Edits to a nanobody against an Enterobacteriaceae receptor

The target was a receptor from Enterobacteriaceae, possibly a single domain of it.

Target sequence: MRPLQPRELAVNEQTNTVYITGLGKESVIWVVDGATLKLKTTITGTGAMATGLAIDPQAKRLYTTNADGELLTIDSESNTIASRKNCRMTAKRISILT

Starting nanobody, numbered sequentially rather than by an antibody scheme: EVQLVESGGGLVQPGGSLRLSCAASGSIDDVIVRAWYRQAPGKGRELVAGIILGSHLRYADSVKGRFTISRDNAKNTLYLQMNSLRPEDTAVYYCAFPFFKSDDIDYYTYWGQGTLVTVSS

A model of the two together, with the target as the first chain:
């Protein structure tokens, strides 16, 4: 396993949850309790160099993109990857949502 | 291996100020969260303030506007400036890295030994 590089964060103010990307060949998202700043869980399987984070608190979803050009939709209640698809236009929409 | 050593605690009157320091030893380049916690007698340990990714600050509601967290990267030191102190701020204050990856498998919490702050007339 190789070192992960912390890069970006997004906050769900409604649930007081902090999400932090750890970039690497197999990137992760660290899910952190905003009240205690302790790690709740780690979301794996986001692929290479998954850099951006966008959050939709109402839809209970996170979005990230990786170096393979995939958009990942993550269910923020279960902290699992709900879908992945190759979409450069969706990556632009993630930027708009943030 | 990381070691954290707090200093700066003591006895202070209500309305006074103290500055806590936390010197870190070891490699801290990949530290995601640096934080101060406190534990009053008979109570659980609670977050006071934290820095996420070196720049994003978070404070407990009870200390907002009175306490300031900061760090000095060159000295590997985390600070807590505590102003307008109240008796309810009396506690042992702990510096911590609440999660840190020191090997490829596990995440660890590193704690300092604690420094006592007493706010009393």

All structures and binding effects described here are computed predictions, not measurements.

The first candidate changed the binder's arginine 58 to glycine and proline 98 to aspartate. Arg58 had hydrogen-bonded to target Asn16 and touched Val18, while Pro98 lay against target Leu37. Predicted binding was reduced, and the starting design remained the template. The pose shifted, Gly58 held no contact, and Asp98 only grazed Leu37, probably a poor neighbor for a charge.

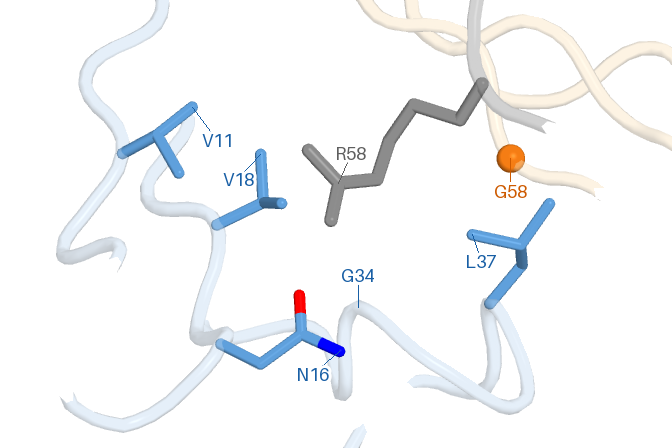
Arginine 58 to glycine near target Asn16 and Val18, with the old side chain gray, the new one orange and target residues blue. These views use one predicted model apiece and draw its polar contacts as dashes; the description keeps to bonds found in a majority of the models.

Next came valine 33 to leucine, histidine 56 to leucine and aspartate 104 to tryptophan. The old residues had touched target Leu37, Leu9 and, faintly, Met1, respectively. Predicted binding was essentially unchanged, so the edits were dropped. Leu33 kept its contact, Leu56 added target Val11 and Val18, and Trp104 lay across target Met1, Pro3 and Leu4. Losses at the binder's Ile52 and Pro98 in the shifted pose may have offset these gains.

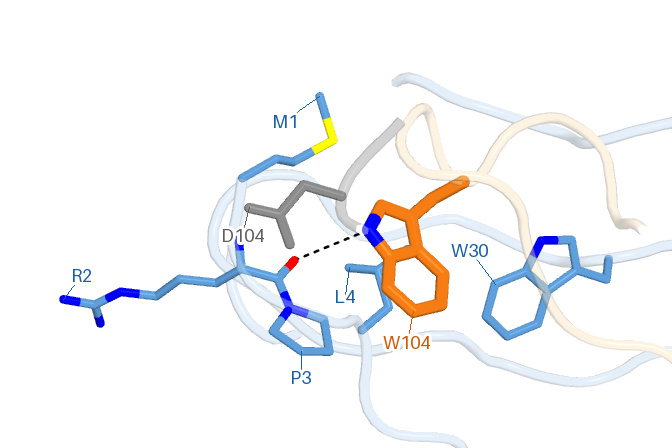
Aspartate 104 to tryptophan near target Met1 to Leu4 and Trp30, with the old binder laid onto the new pose.

Serine 55 to arginine was paired with lysine 101 to leucine. The serine had no lasting contact, and the lysine only brushed target Met1. The modelled interaction got stronger, and this candidate became the template. Arg55 hydrogen-bonded to the backbone of target Arg7, and Leu101 packed against target Trp30. Either could explain the gain, since both put little-used positions to work.

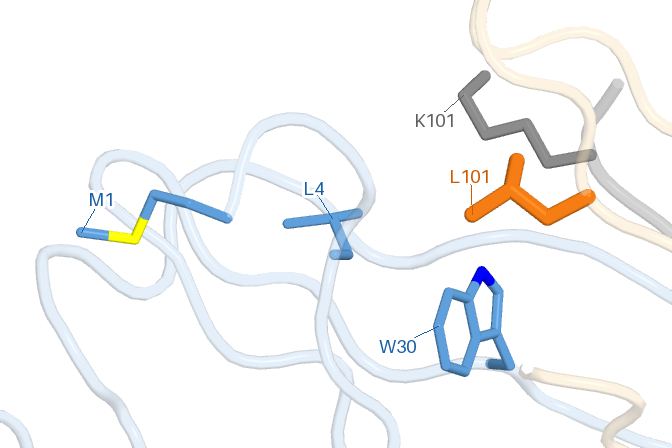
Lysine 101 to leucine near target Met1, Leu4 and Trp30.

The following candidate carried valine 33 to methionine, phenylalanine 99 to arginine and leucine 101 to alanine. On the target, Val33 had touched Leu37, Phe99 had covered Trp30, Val32 and Leu39, and Leu101 had met Trp30. Predicted binding was sharply reduced. Met33 additionally reached target Val32, but Arg99 and Ala101 made no stable contact. A charged side chain and a very short one were probably poor substitutes on this hydrophobic patch.

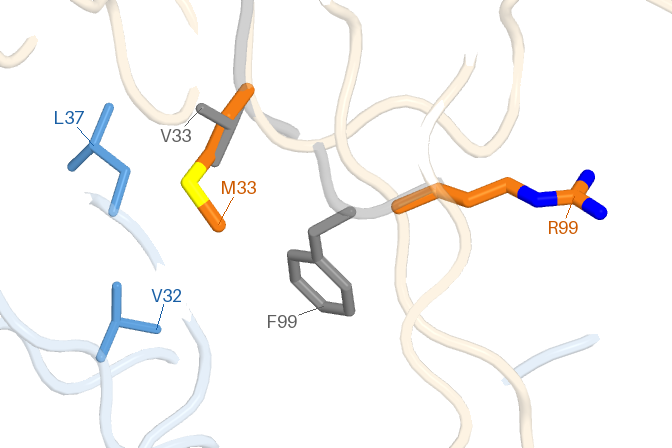
Phenylalanine 99 to arginine and valine 33 to methionine near target Val32 and Leu37, with the old binder laid onto the new pose.

Glycine 50 to arginine was then combined with arginine 55 to leucine. Gly50 had grazed target Leu37, and Arg55 had bonded to the target's Arg7 backbone. The pair was predicted to weaken binding greatly. No reliable pose emerged, so the cause was uncertain, although leucine's side chain cannot form that bond and position 50 may have lacked room for arginine.

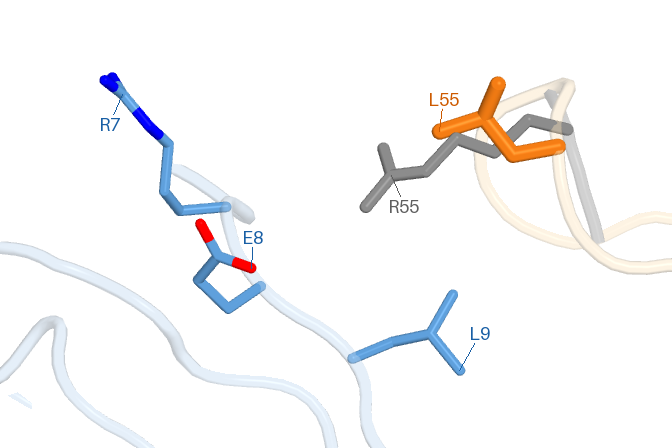
Arginine 55 to leucine near target Arg7, Glu8 and Leu9, with the variant laid onto the earlier pose.

Arginine 55 to tyrosine and proline 98 to arginine altered the contacts with the target's Arg7 backbone and Leu37, respectively. The modelled interaction got weaker. Tyr55 rested on target Leu9, and Arg98 bonded to the Leu37 backbone, but in the shifted pose the binder's Phe99 lost target Val32 and Leu39 to its neighbor Phe100. The rigid proline may have been holding this loop, CDR3, in place.

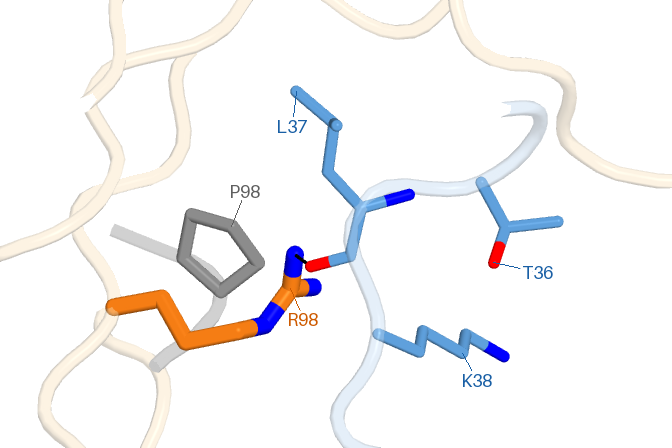
Proline 98 to arginine near target Thr36, Leu37 and Lys38, with the old binder laid onto the new pose.

Another candidate joined isoleucine 32 to leucine with proline 98 to serine. Ile32 had packed against target Pro6, Ile20 and Trp30, and Pro98 against Leu37. Predicted binding fell steeply. Leu32 no longer reached Ile20, Ser98 had no lasting contact, and the pose shifted, breaking the binder's Arg55 bond. Altered branching and a looser loop could both have contributed.

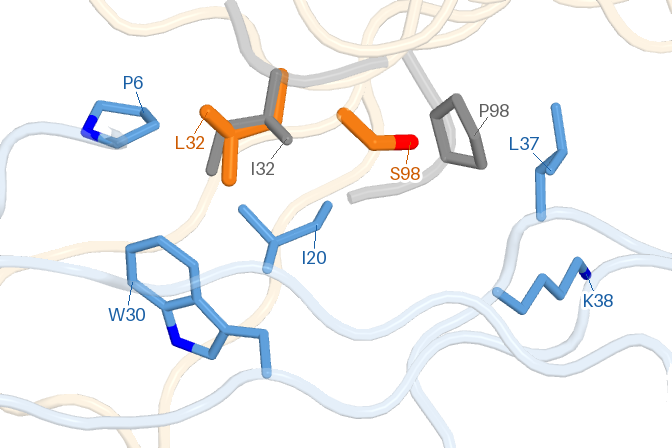
Isoleucine 32 to leucine and proline 98 to serine near target Pro6, Ile20, Trp30 and Leu37.

Histidine 56 to leucine, arginine 58 to serine and tyrosine 107 to phenylalanine were tested together. On the target, His56 had touched Leu9 and Val11, Arg58 had bonded to Asn16, and Tyr107 had bonded to Trp30 while packing on it and Leu39. The modelled interaction became much weaker. Leu56 traded Val11 for Val18, Ser58 made only glancing contacts, and Phe107 merely leaned on Trp30. The lost hydrogen bonds were the likelier cause, as Leu56 had also appeared in the neutral candidate.

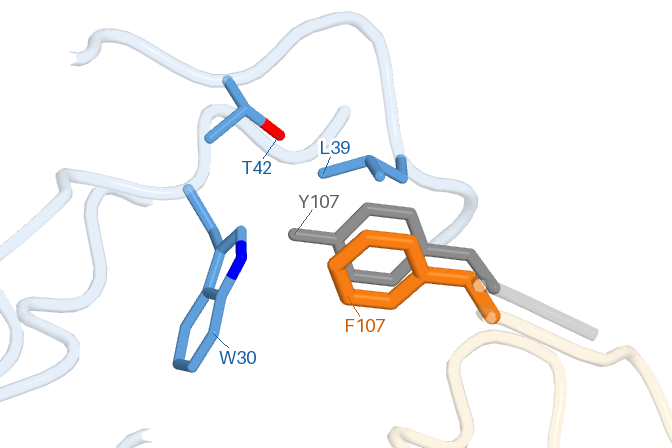
Tyrosine 107 to phenylalanine near target Trp30, Leu39 and Thr42.

The next edits were proline 98 to leucine, phenylalanine 99 to tyrosine and tyrosine 107 to phenylalanine, at residues that together had covered target Trp30, Val32, Leu37 and Leu39. They were predicted to weaken binding. Leu98 scarcely reached Leu37, Tyr99 had no stable contact, and Phe107 kept only Leu39. The two aromatic positions appeared to differ, with a hydroxyl useful at 107 but unwelcome at 99.

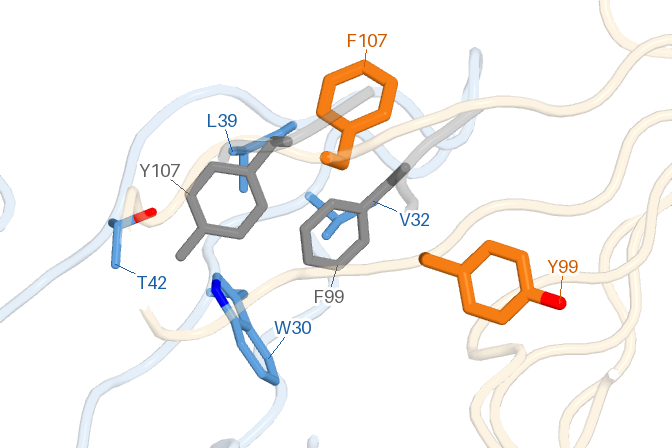
Tyrosine 107 to phenylalanine and phenylalanine 99 to tyrosine near target Trp30, Val32 and Leu39.

Isoleucine 52 to asparagine accompanied arginine 58 to tyrosine. Ile52 had sat against target Val18, Ile20 and Leu37, and Arg58 had bonded to Asn16. A large reduction in predicted binding followed. The binder adopted a different pose, in which Asn52 bonded to the target's Ala35 backbone and touched Leu37, and Tyr58 lay on target Lys38. A polar amide probably suited the original aliphatic site poorly.

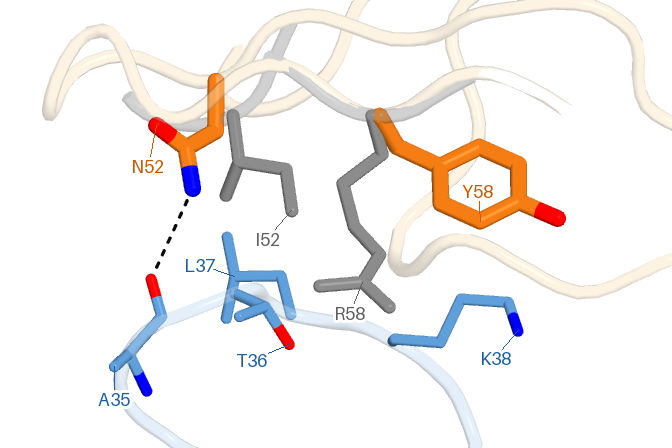
Isoleucine 52 to asparagine and arginine 58 to tyrosine near target Ala35 to Lys38, with the old binder laid onto the new pose.

A further candidate combined isoleucine 52 to leucine, leucine 53 to threonine and aspartate 103 to leucine. Ile52 had contacted target Val18, Ile20 and Leu37, Leu53 had contacted Leu9 and Ile20, and Asp103 had no steady partner. Predicted binding was greatly reduced. In a different pose, Leu52 lost Ile20, while Thr53 and Leu103 only skimmed the target. Side-chain shape, as well as hydrophobicity, seemed to matter here.

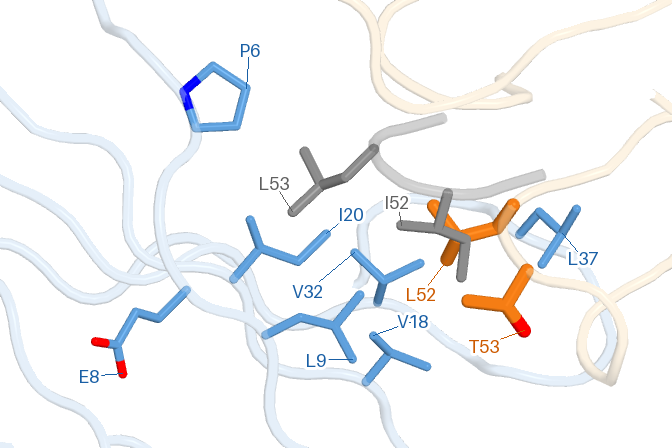
Isoleucine 52 to leucine and leucine 53 to threonine near target Leu9, Val18, Ile20 and Leu37.

Aspartate 30 to glycine, histidine 56 to tyrosine and serine 102 to glycine followed. Only His56 had held steady contacts, with target Leu9 and Val11. Predicted binding was improved, and the candidate replaced the template. Tyr56 kept both contacts and hydrogen-bonded to target Glu13. The glycines barely met target Arg2, but the binder's Leu101 and Ile105 now packed on target Arg2 and Pro3, respectively. The new bond or a closer fit of CDR3 may have been responsible.

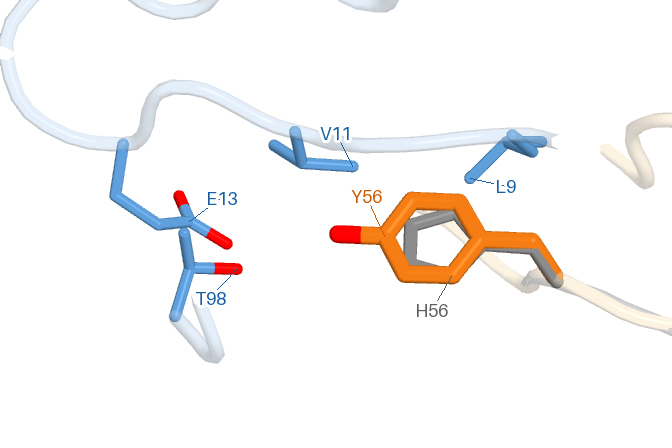
Histidine 56 to tyrosine near target Leu9, Val11 and Glu13.

Leucine 53 to lysine was tried with aspartate 103 to glutamate. In the template, Leu53 packed against target Pro6 and Leu9, and Asp103 formed a salt bridge with target Arg2. The modelled interaction got far weaker. Lys53 lost Leu9 and bonded to the target's Arg7 backbone, apparently displacing the binder's Arg55. Glu103 lost the salt bridge despite its charge, suggesting that length mattered too.

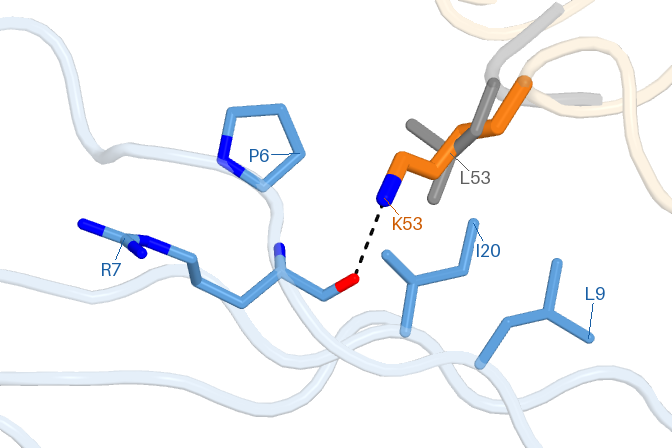
Leucine 53 to lysine near target Pro6, Arg7 and Leu9.

The next candidate introduced glycine 30 to isoleucine, arginine 58 to threonine and phenylalanine 99 to tryptophan. On the target, Gly30 had grazed Arg2, Arg58 had engaged Glu13, Asn16 and Leu37, and Phe99 had covered Trp30, Val32 and Leu39. Predicted binding declined. The pose shifted, with Ile30 touching target Pro3 and Thr58 bonding to the target's Gly34 backbone. These contacts probably could not offset the lost Glu13 salt bridge and the poorer fit of Trp99, which retained only Trp30.

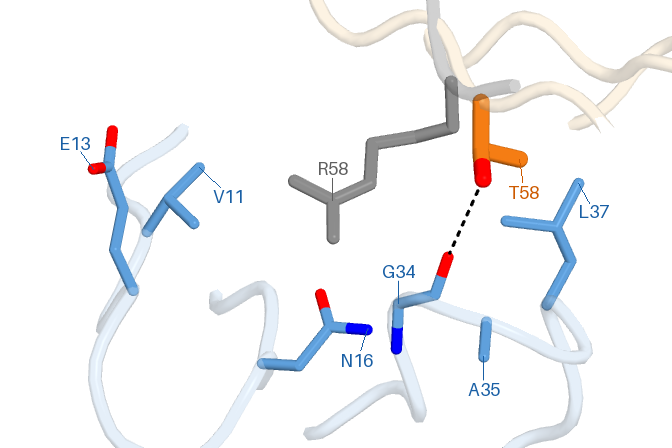
Arginine 58 to threonine near target Glu13, Asn16, Gly34 and Leu37.

Tyrosine 56 to phenylalanine came with phenylalanine 99 to glutamine and aspartate 103 to asparagine. The old residues had supplied the hydrogen bond to target Glu13, the packing around Trp30 and the salt bridge to Arg2, respectively. These edits were predicted to weaken binding. Phe56 still covered target Leu9 and Val11, but all three of those interactions disappeared as the pose shifted. The binder's Phe100 took over the hydrophobic patch, apparently without making up the loss.

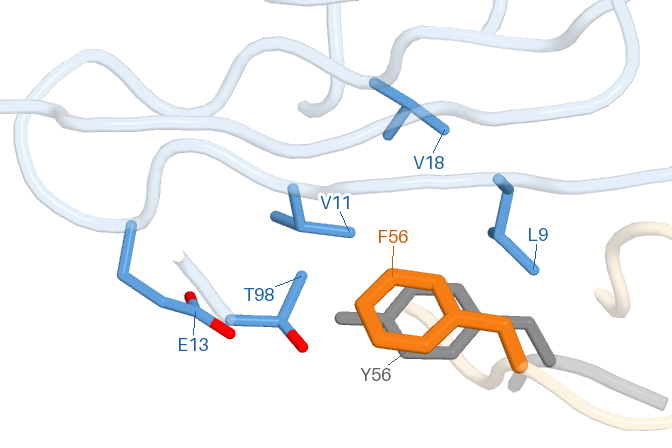
Tyrosine 56 to phenylalanine near target Leu9, Val11 and Glu13.

Glycine 50 to asparagine and arginine 55 to proline affected a faint contact with target Leu37 and the bond to the target's Arg7 backbone. Predicted binding dropped severely, and no pose was dependable enough to explain why. Crowding at position 50 or distortion of the CDR2 loop by proline was plausible.

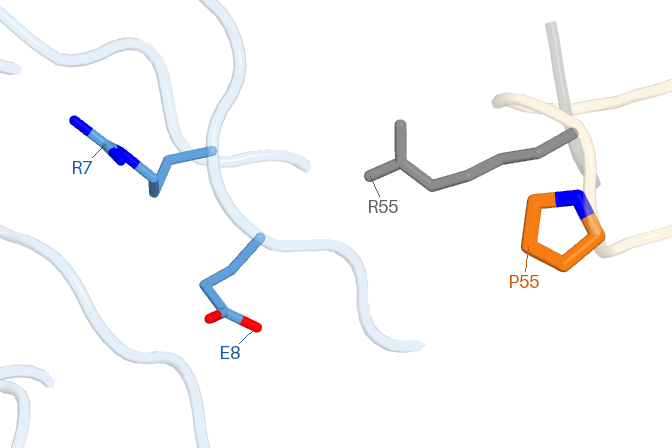
Arginine 55 to proline near target Arg7 and Glu8.

The best design overall was the last template, which carried Gly30, Arg55, Tyr56, Leu101 and Gly102. Its interface was confidently modelled, and its predicted binding was improved over the start.

Final sequence: EVQLVESGGGLVQPGGSLRLSCAASGSIDGVIVRAWYRQAPGKGRELVAGIILGRYLRYADSVKGRFTISRDNAKNTLYLQMNSLRPEDTAVYYCAFPFFLGDDIDYYTYWGQGTLVTVSS

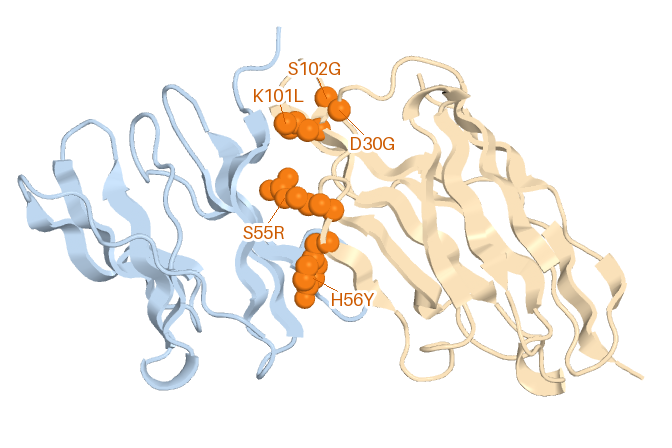
The final complex, with the target pale blue, the binder pale orange and side chains that differ from the start as orange spheres.

The predictions favored well-fitted hydrophobic side chains at the core, although every edit came in a group and individual roles remain inferred. The binder's Ile32, Ile52 and Leu53 together covered target Pro6, Leu9, Val18 and Trp30. Its Phe99, Leu101 and Tyr107 gathered around target Trp30, Val32 and Leu39, while its Val33, Leu47 and Pro98 met target Leu37.

Around this core, the models favored polar groups with the right reach: binder Arg55 to the target's Arg7 backbone, Tyr56 to Glu13, Arg58 to Glu13 and Asn16, Asp103 to Arg2, Tyr107 to Trp30, and framework Tyr37 to the Thr36 backbone. They disfavored candidates that enlarged Gly50, replaced Pro98 or Phe99, put polar residues at 52 or 53, or removed either arginine or the Tyr107 hydroxyl. The predicted gains came from editing lightly engaged positions while leaving the core residues in place.